# Fitting a nanobody to the helices and strands of a BolA protein

The site on this BolA family transcriptional regulator from Alphaproteobacteria posed a mixed chemical problem. Its helices presented arginines and histidines beside an isoleucine, while the neighbouring strand and loop offered exposed backbone. A nanobody had to accommodate positive charge, nonpolar surface and hydrogen-bonding groups within a small area.

Target sequence: MTVKKNIEKKLNNQLQPTLLEVIDESALHAGHAHSRPEGETHFRVRVASSAFNDISRIAAHRMVHDIIKDELSGPIHALSLETIKP

Starting nanobody: QVQLVESGGGLVQPGGSLRLSCAASGFTSSIKTMAWFRQAPGKEREGVSWLQIKGGVTTYVDSVKDRFTISRHNANNTVYLQMNMLKPEDTAIYYCAATALLTTDFDEELYEYWGQGTQVTVSS

Predicted complex (target, then binder):
Amino acid sequence: MTVKKNIEKKLNNQLQPTLLEVIDESALHAGHAHSRPEGETHFRVRVASSAFNDISRIAAHRMVHDIIKDELSGPIHALSLETIKP
Amino acid sequence: QVQLVESGGGLVQPGGSLRLSCAASGFTSSIKTMAWFRQAPGKEREGVSWLQIKGGVTTYVDSVKDRFTISRHNANNTVYLQMNMLKPEDTAIYYCAATALLTTDFDEELYEYWGQGTQVTVSS
């Protein structure tokens, strides 16, 4: 299962988002010292969920980091994250 | 649990250069993003540049792009801001900030640790 699909599965299961975009942006960073030819190291994630209601923006970011911690500790080198209150 | 200490500020003429340093100590292994912010007199603090440590990914606010470079040496817990072609508008207190989050955002709320700042003055 790809890193993209793992992120999507985990975020869908844990957050039941009304919006979820997981975009592999590794091609935009090809040739950088920290990029891999195979990709899946640089991601843009936008997620809207009622789970973010009534919590701070930093708490929402921490929640996402906890959900995908395996991917962040493994293949992901860089993340652009937007947490949205529906 | 993380302390950040900035240095390298000072007075410089327009067109000049300065290199700021941010030395991090304490539980620095949890830090994933480091950034520079600045606050000019009478203005709100604004982001300047950030660096995601693992991937080495950087960005810059448009007003400093191509003039400033953020960098880090893996062997020490120090982040640098090389500032070239300095303008009077760059006059500000520069703050180093750090967080355990991978973020691409200049939102101060996301940054958990802050230095006390170093003054940069660009004047003829």
């Amino acid at each position: 299962m790809t890193v993209k699909k793992n992120i999507e599965k985990k975020l869908n299961n844990q957050l039941q988002p009304t919006l979820l975009e997981v975009i592999d942006e590794s091609a935009l960073h090809a040739g950088h010292a920290h990029s891999r030819p195979e990709g899946e190291t640089h991601f843009r994630v936008r997620v809207a969920s009622s789970a973010f209601n009534d919590i701070s923006r930093i708490a929402a970011h921490r929640m996402v980091h906890d959900i995908i911690k395996d991917e962040l500790s493994g293949p992901i080198h860089a993340l652009s994250l937007e947490t949205i209150k529906p | 649990q993380v302390q950040l200490v900035e240095s390298g500020g000072g007075l410089v003429q327009p067109g000049g250069s300065l290199r700021l340093s941010c030395a991090a100590s304490g539980f620095t292994s949890s830090i994933k993003t480091m950034a520079w912010f600045r606050q000019a007199p009478g203005k709100e603090r604004e982001g300047v540049s950030w660096l995601q440590i693992k991937g080495g990914v950087t960005t810059y606010v448009d007003s400093v792009k191509d003039r400033f470079t953020i960098s880090r040496h893996n062997a020490n817990n120090t982040v640098y801001l090389q500032m070239n072609m300095l303008k009077p508008e760059d006059t500000a207190i520069y703050y180093c900030a750090a967080t355990a989050l991978l973020t691409t955002d200049f939102d101060e709320e996301l940054y958990e640790y802050w230095g006390q700042g170093t003054q940069v003055t660009v004047s003829s």

Every structure and binding effect here came from computation, not measurement. Residues are numbered sequentially along each chain, without an antibody numbering scheme.

At the start, the nanobody's CDR3 lay across the helical residues and reached the strand, while CDR2 met the loop around target H77. Each round was compared with the working design, the best one up to that point.

## Round 1: L101G and L110V

Together, L101G and L110V in CDR3 were predicted to impair binding severely. L101 had rested against target H61, R62 and H65, and L110 against R57, I58 and H61. The variant could not be placed reliably. Shrinking both leucines probably removed too much nonpolar contact, though their shares could not be separated.

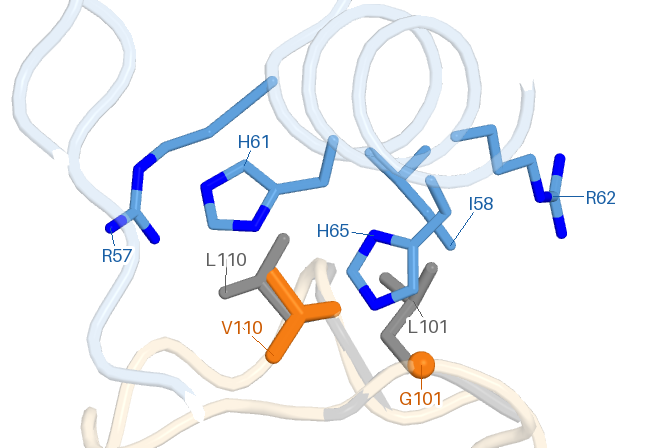
L101G and L110V overlaid on the earlier pose by target R57, I58, H61, R62 and H65, with old side chains gray, new ones orange and target residues blue. In every panel, a dashed line is a polar contact in that particular model; the text goes by what most predictions agree on, which may be fewer bonds.

## Round 2: L102P

L102P was predicted to impair binding. This CDR3 leucine had touched target L79 and hydrogen-bonded through its backbone to H65. Proline lacks an amide hydrogen and restricts the backbone, either of which might explain why no dependable pose emerged.

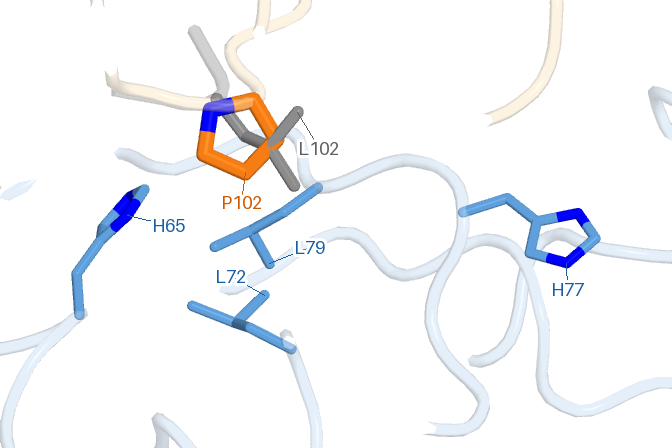
L102P with target H65, L72, H77 and L79.

## Round 3: L101N

Predicted binding weakened with L101N, and the pose became uncertain. Asparagine is near leucine in size but polar, suggesting that the patch formed by target H61, R62 and H65 preferred a hydrocarbon partner.

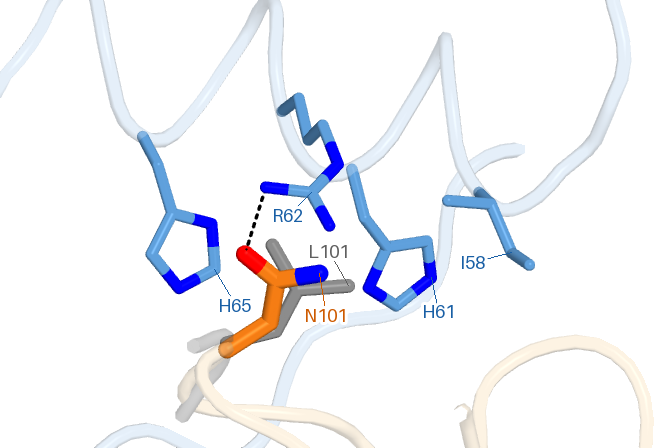
L101N beside target I58, H61, R62 and H65.

## Round 4: G55Y

G55Y in CDR2 left predicted binding essentially unchanged. Glycine's backbone bond to target H77 gave way to tyrosine contact with that residue and a hydrogen bond to the G74 backbone. Binder L102 gained contact with I76 and H77, but Q52 lost its hold on A78 and L79, so gains and losses may have cancelled.

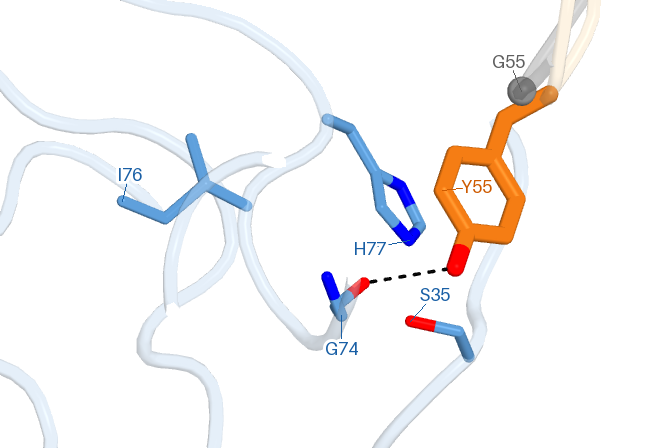
G55Y near target S35, G74, I76 and H77, with the old binder overlaid on the new pose.

## Round 5: G55A

The smaller substitution G55A made little difference to predicted binding. Alanine leaned against target H77 in place of the backbone bond, while binder K54 lost its bond to L72 and V57 left A78. The position apparently did not require glycine.

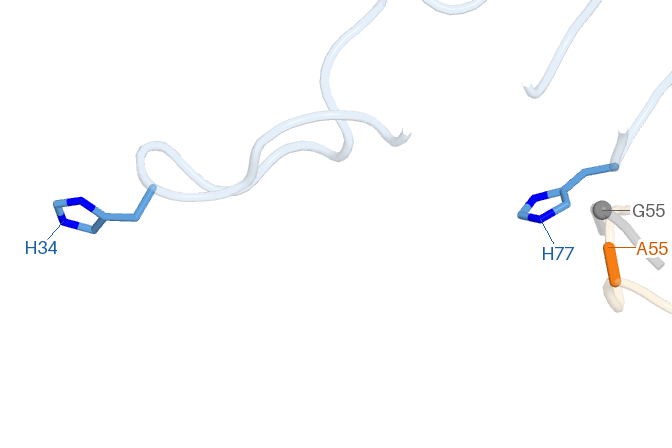
G55A with target H34 and H77.

## Round 6: L101S and D107S

A large loss of binding was predicted for L101S with D107S, which gave no reliable pose. The serines replaced both the leucine on the helical patch and a CDR3 aspartate salt-bridged to target R57. The result fitted the earlier sensitivity of position 101, but did not isolate the aspartate's role.

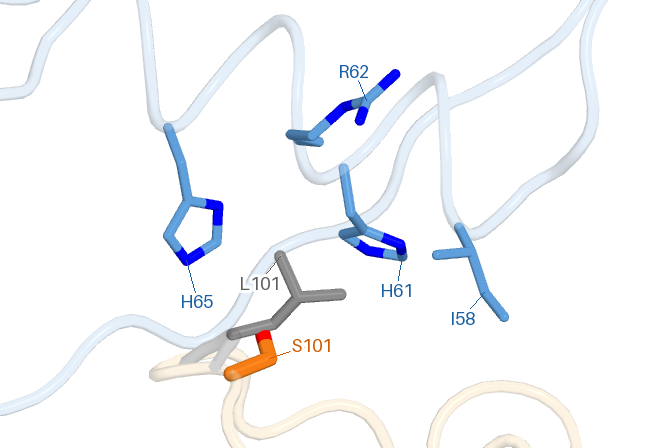
L101S beside target I58, H61, R62 and H65.

## Round 7: D105S and D107S

Combining D105S and D107S was predicted to impair binding. Both CDR3 aspartates had formed salt bridges with target R57, and the neutral variant had no trustworthy placement. Some negative charge here probably helped, although either position could have been responsible.

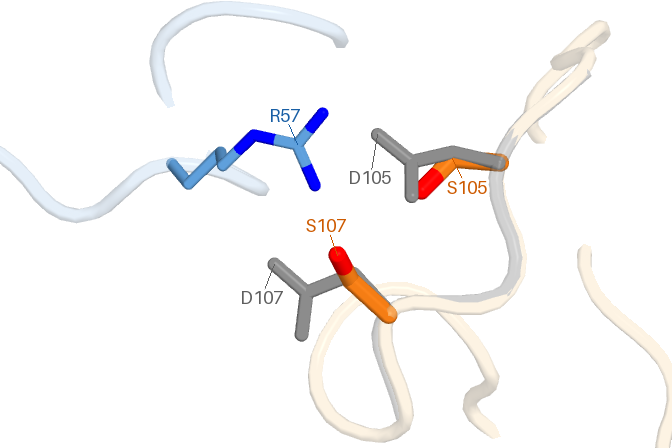
D105S and D107S overlaid on the earlier pose near target R57.

## Round 8: L101Y

L101Y also lowered predicted binding and left the pose unresolved. Tyrosine offered more surface than leucine for target H61, R62 and H65, but is rigid and carries a hydroxyl. With smaller and polar replacements also faring poorly, the patch seemed to suit leucine's aliphatic shape.

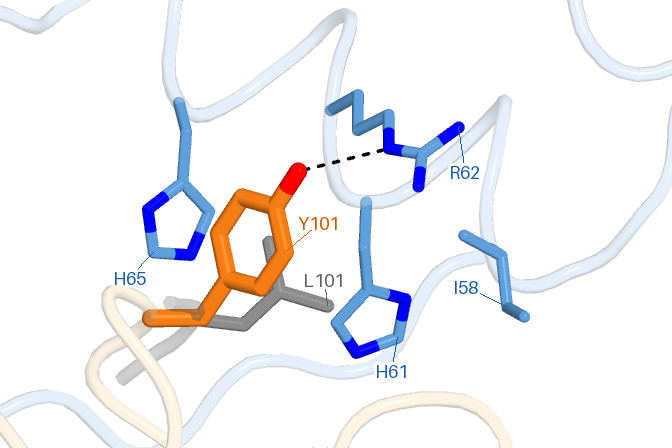
L101Y beside target I58, H61, R62 and H65.

## Round 9: D105R

D105R was predicted to impair binding sharply. It put a positive charge where aspartate had paired with target R57, and no convincing pose remained. Repulsion was a likely cause, perhaps compounded by arginine's length.

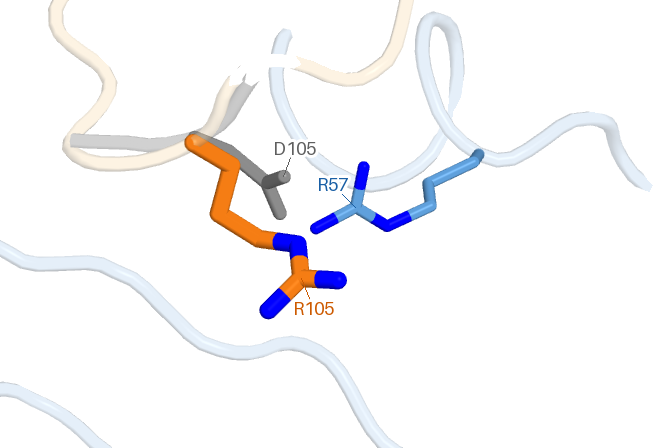
D105R overlaid on the earlier pose near target R57.

## Round 10: E109M

With E109M in CDR3, modelled binding declined. Glutamate had lain along target R57 and hydrogen-bonded to its backbone. Methionine has similar reach but no carboxylate, so the uncertain pose that followed suggested a need for that polar group.

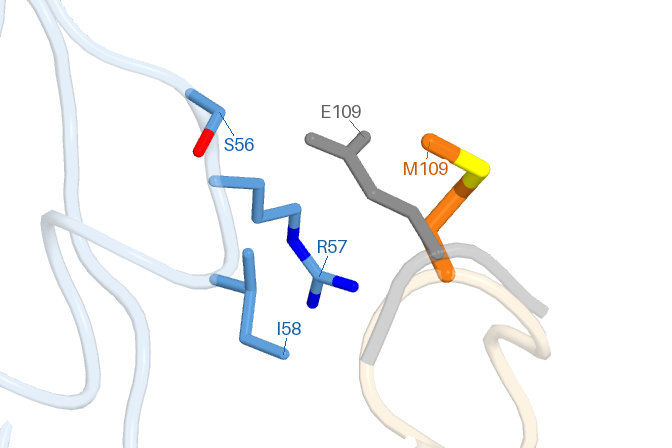
E109M with target S56, R57 and I58.

## Round 11: K54R

K54R in CDR2 was predicted to leave binding about the same. Arginine kept lysine's contact with target H77 and its hydrogen bonds to the backbone of L72, G74 and I76, and added S73. Either long, basic side chain seemed adequate for these carbonyls.

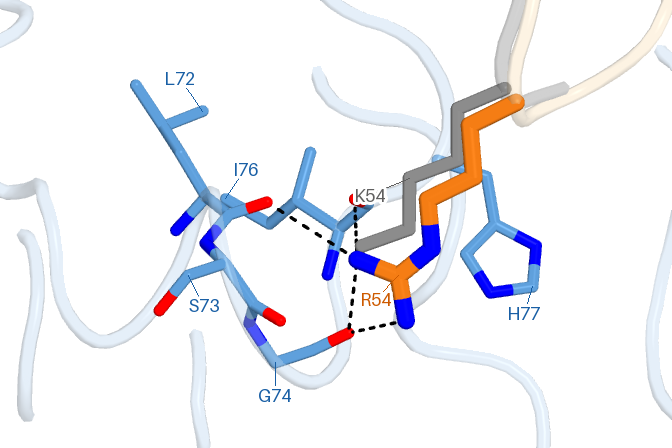
K54R with target L72, S73, G74, I76 and H77.

## Round 12: D107F and E109Y

The pair D107F and E109Y was predicted to impair binding. Aromatic rings replaced acids that had both engaged target R57, and the complex could not be modelled with confidence. Round 10 made the loss of E109 a plausible cause, leaving phenylalanine's own effect unknown.

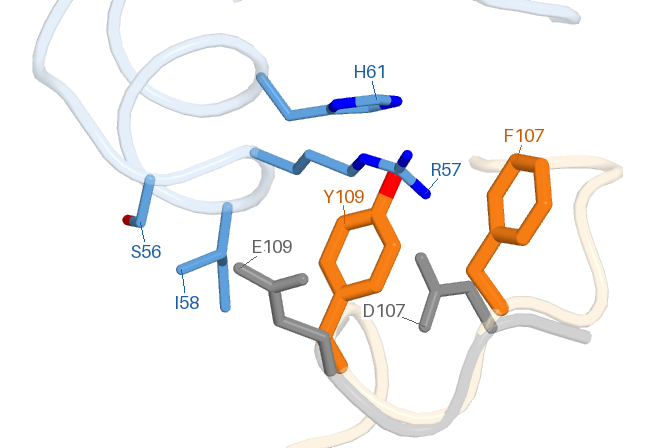
D107F and E109Y near target S56, R57, I58 and H61.

## Round 13: L102A

Predicted binding held steady with L102A. Alanine kept the backbone bond to target H65 and exchanged side-chain contact with L79 for a backbone bond, though binder Q52 lost its own bond to L79. Set beside proline, this suggested that the backbone mattered more than the side chain. The starting sequence remained the working design.

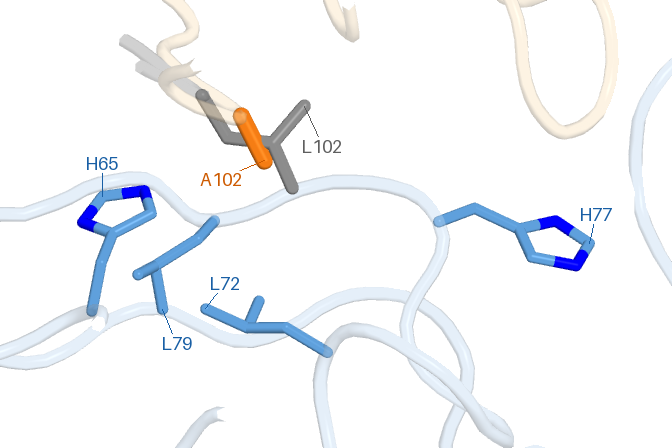
L102A with target H65, L72, H77 and L79.

## Round 14: Q52S and G55H

Q52S and G55H in CDR2 were together predicted to improve binding, and both entered the working design. Histidine lay against target H77 and hydrogen-bonded to it. Serine only grazed H77, giving up glutamine's contacts with A78 and L79, which binder T104 now engaged. Binder K54 moved its backbone partners from L72, G74 and I76 to S73. The rearranged interface may have fitted better, but neither substitution was tested alone.

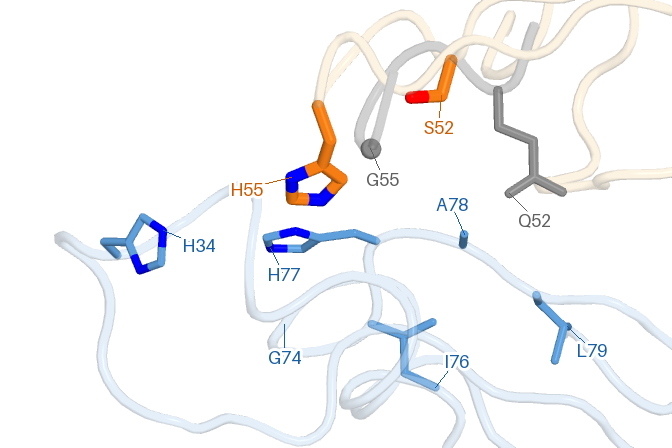
Q52S and G55H with target H34, G74, I76, H77, A78 and L79.

## Round 15: D107Y

D107Y strengthened predicted binding and was carried forward. Tyrosine gave up the salt bridge to target R57 but lay against both R57 and H61, flat groups well suited to an aromatic ring. Binder L101 lost contact with H61, while D105 gained hydrogen bonds to S80 and the L81 backbone. Charge at 107 thus seemed dispensable here, and the earlier paired losses may have owed more to the accompanying substitutions.

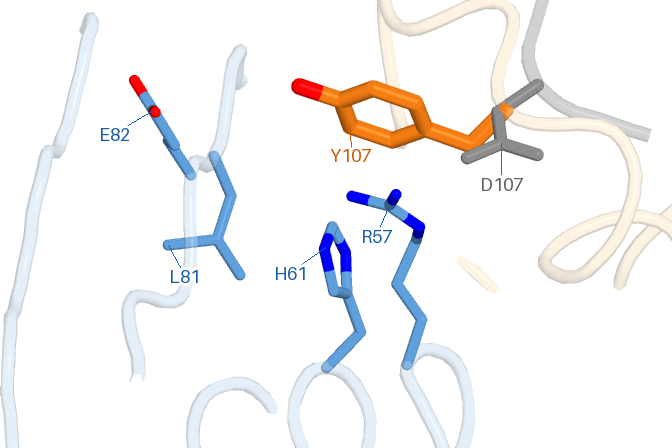
D107Y with target R57, H61, L81 and E82.

## Round 16: L110I

L110I was predicted to improve binding further and joined the working design. Isoleucine kept leucine's contacts with target R57 and H61 but lost I58. The contacts did not explain the gain, though branching nearer the backbone may have steadied the loop.

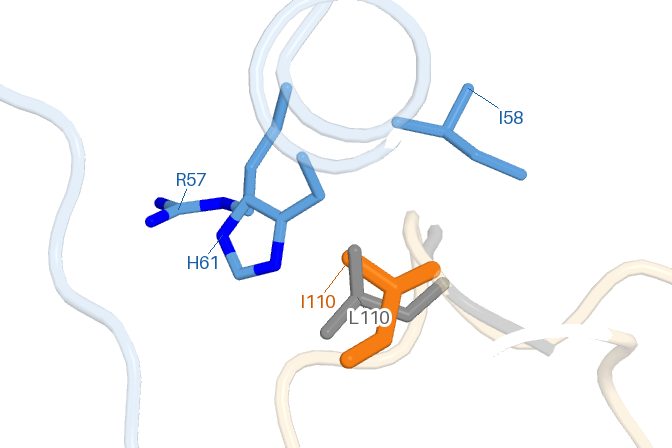
L110I beside target R57, I58 and H61.

## Round 17: W50H and A100V

Better binding was predicted for W50H in CDR2 combined with A100V in CDR3, and both were kept. Neither position touched the target consistently, before or after, but binder V57 gained contact with target H77. The benefit was presumably indirect, perhaps through loop positioning, and could not be assigned to either substitution.

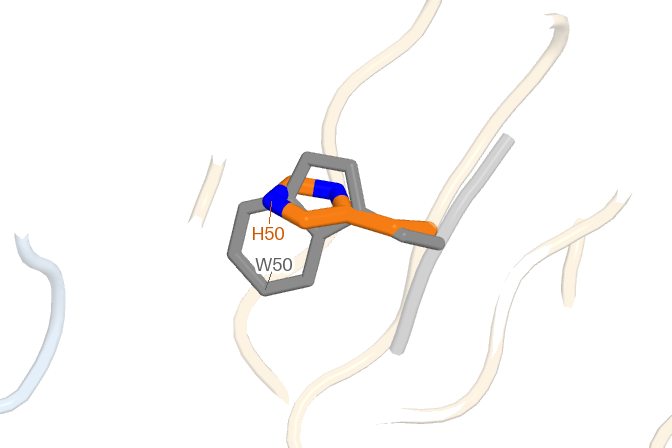
W50H, with no target residue close enough to be drawn.

## The resulting design

The best design carried W50H, Q52S, G55H, A100V, D107Y and L110I. It was predicted to bind far better than the start, with a confidently modelled interface.

Final nanobody: QVQLVESGGGLVQPGGSLRLSCAASGFTSSIKTMAWFRQAPGKEREGVSHLSIKHGVTTYVDSVKDRFTISRHNANNTVYLQMNMLKPEDTAIYYCAATVLLTTDFYEEIYEYWGQGTQVTVSS

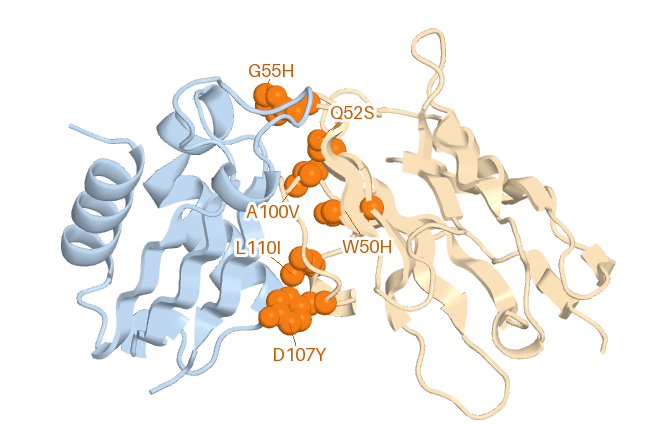
The final complex, with the target pale blue, the binder pale orange and side chains that differ from the start as orange spheres.

## What this target wants from a binder

On the helices, the predictions favored nonpolar contact flanked by acids. Binder L101 met target H65, while Y107 and I110 covered R57 and H61. E109 formed a salt bridge with target R57, and E112, never varied, paired with R62 and touched I58.

Along the strand and loops, they favored hydrogen bonding. Binder T104 engaged the backbone of target L79, and D105 ended up bonded to S80 and L81. Position 102 bonded through its backbone to H65 and accepted leucine or alanine. In CDR2, lysine or arginine served at 54. H55, introduced with S52, joined V57 against target H77, and the backbone of binder H55 and G56 reached target H34.

The predictions disfavored proline at 102, a positive charge at 105, loss of the acid at 109, and small, polar or aromatic replacements for L101. They did not favor simply maximizing salt bridges, since at 107 an aromatic ring against target R57 and H61 did better than the acid.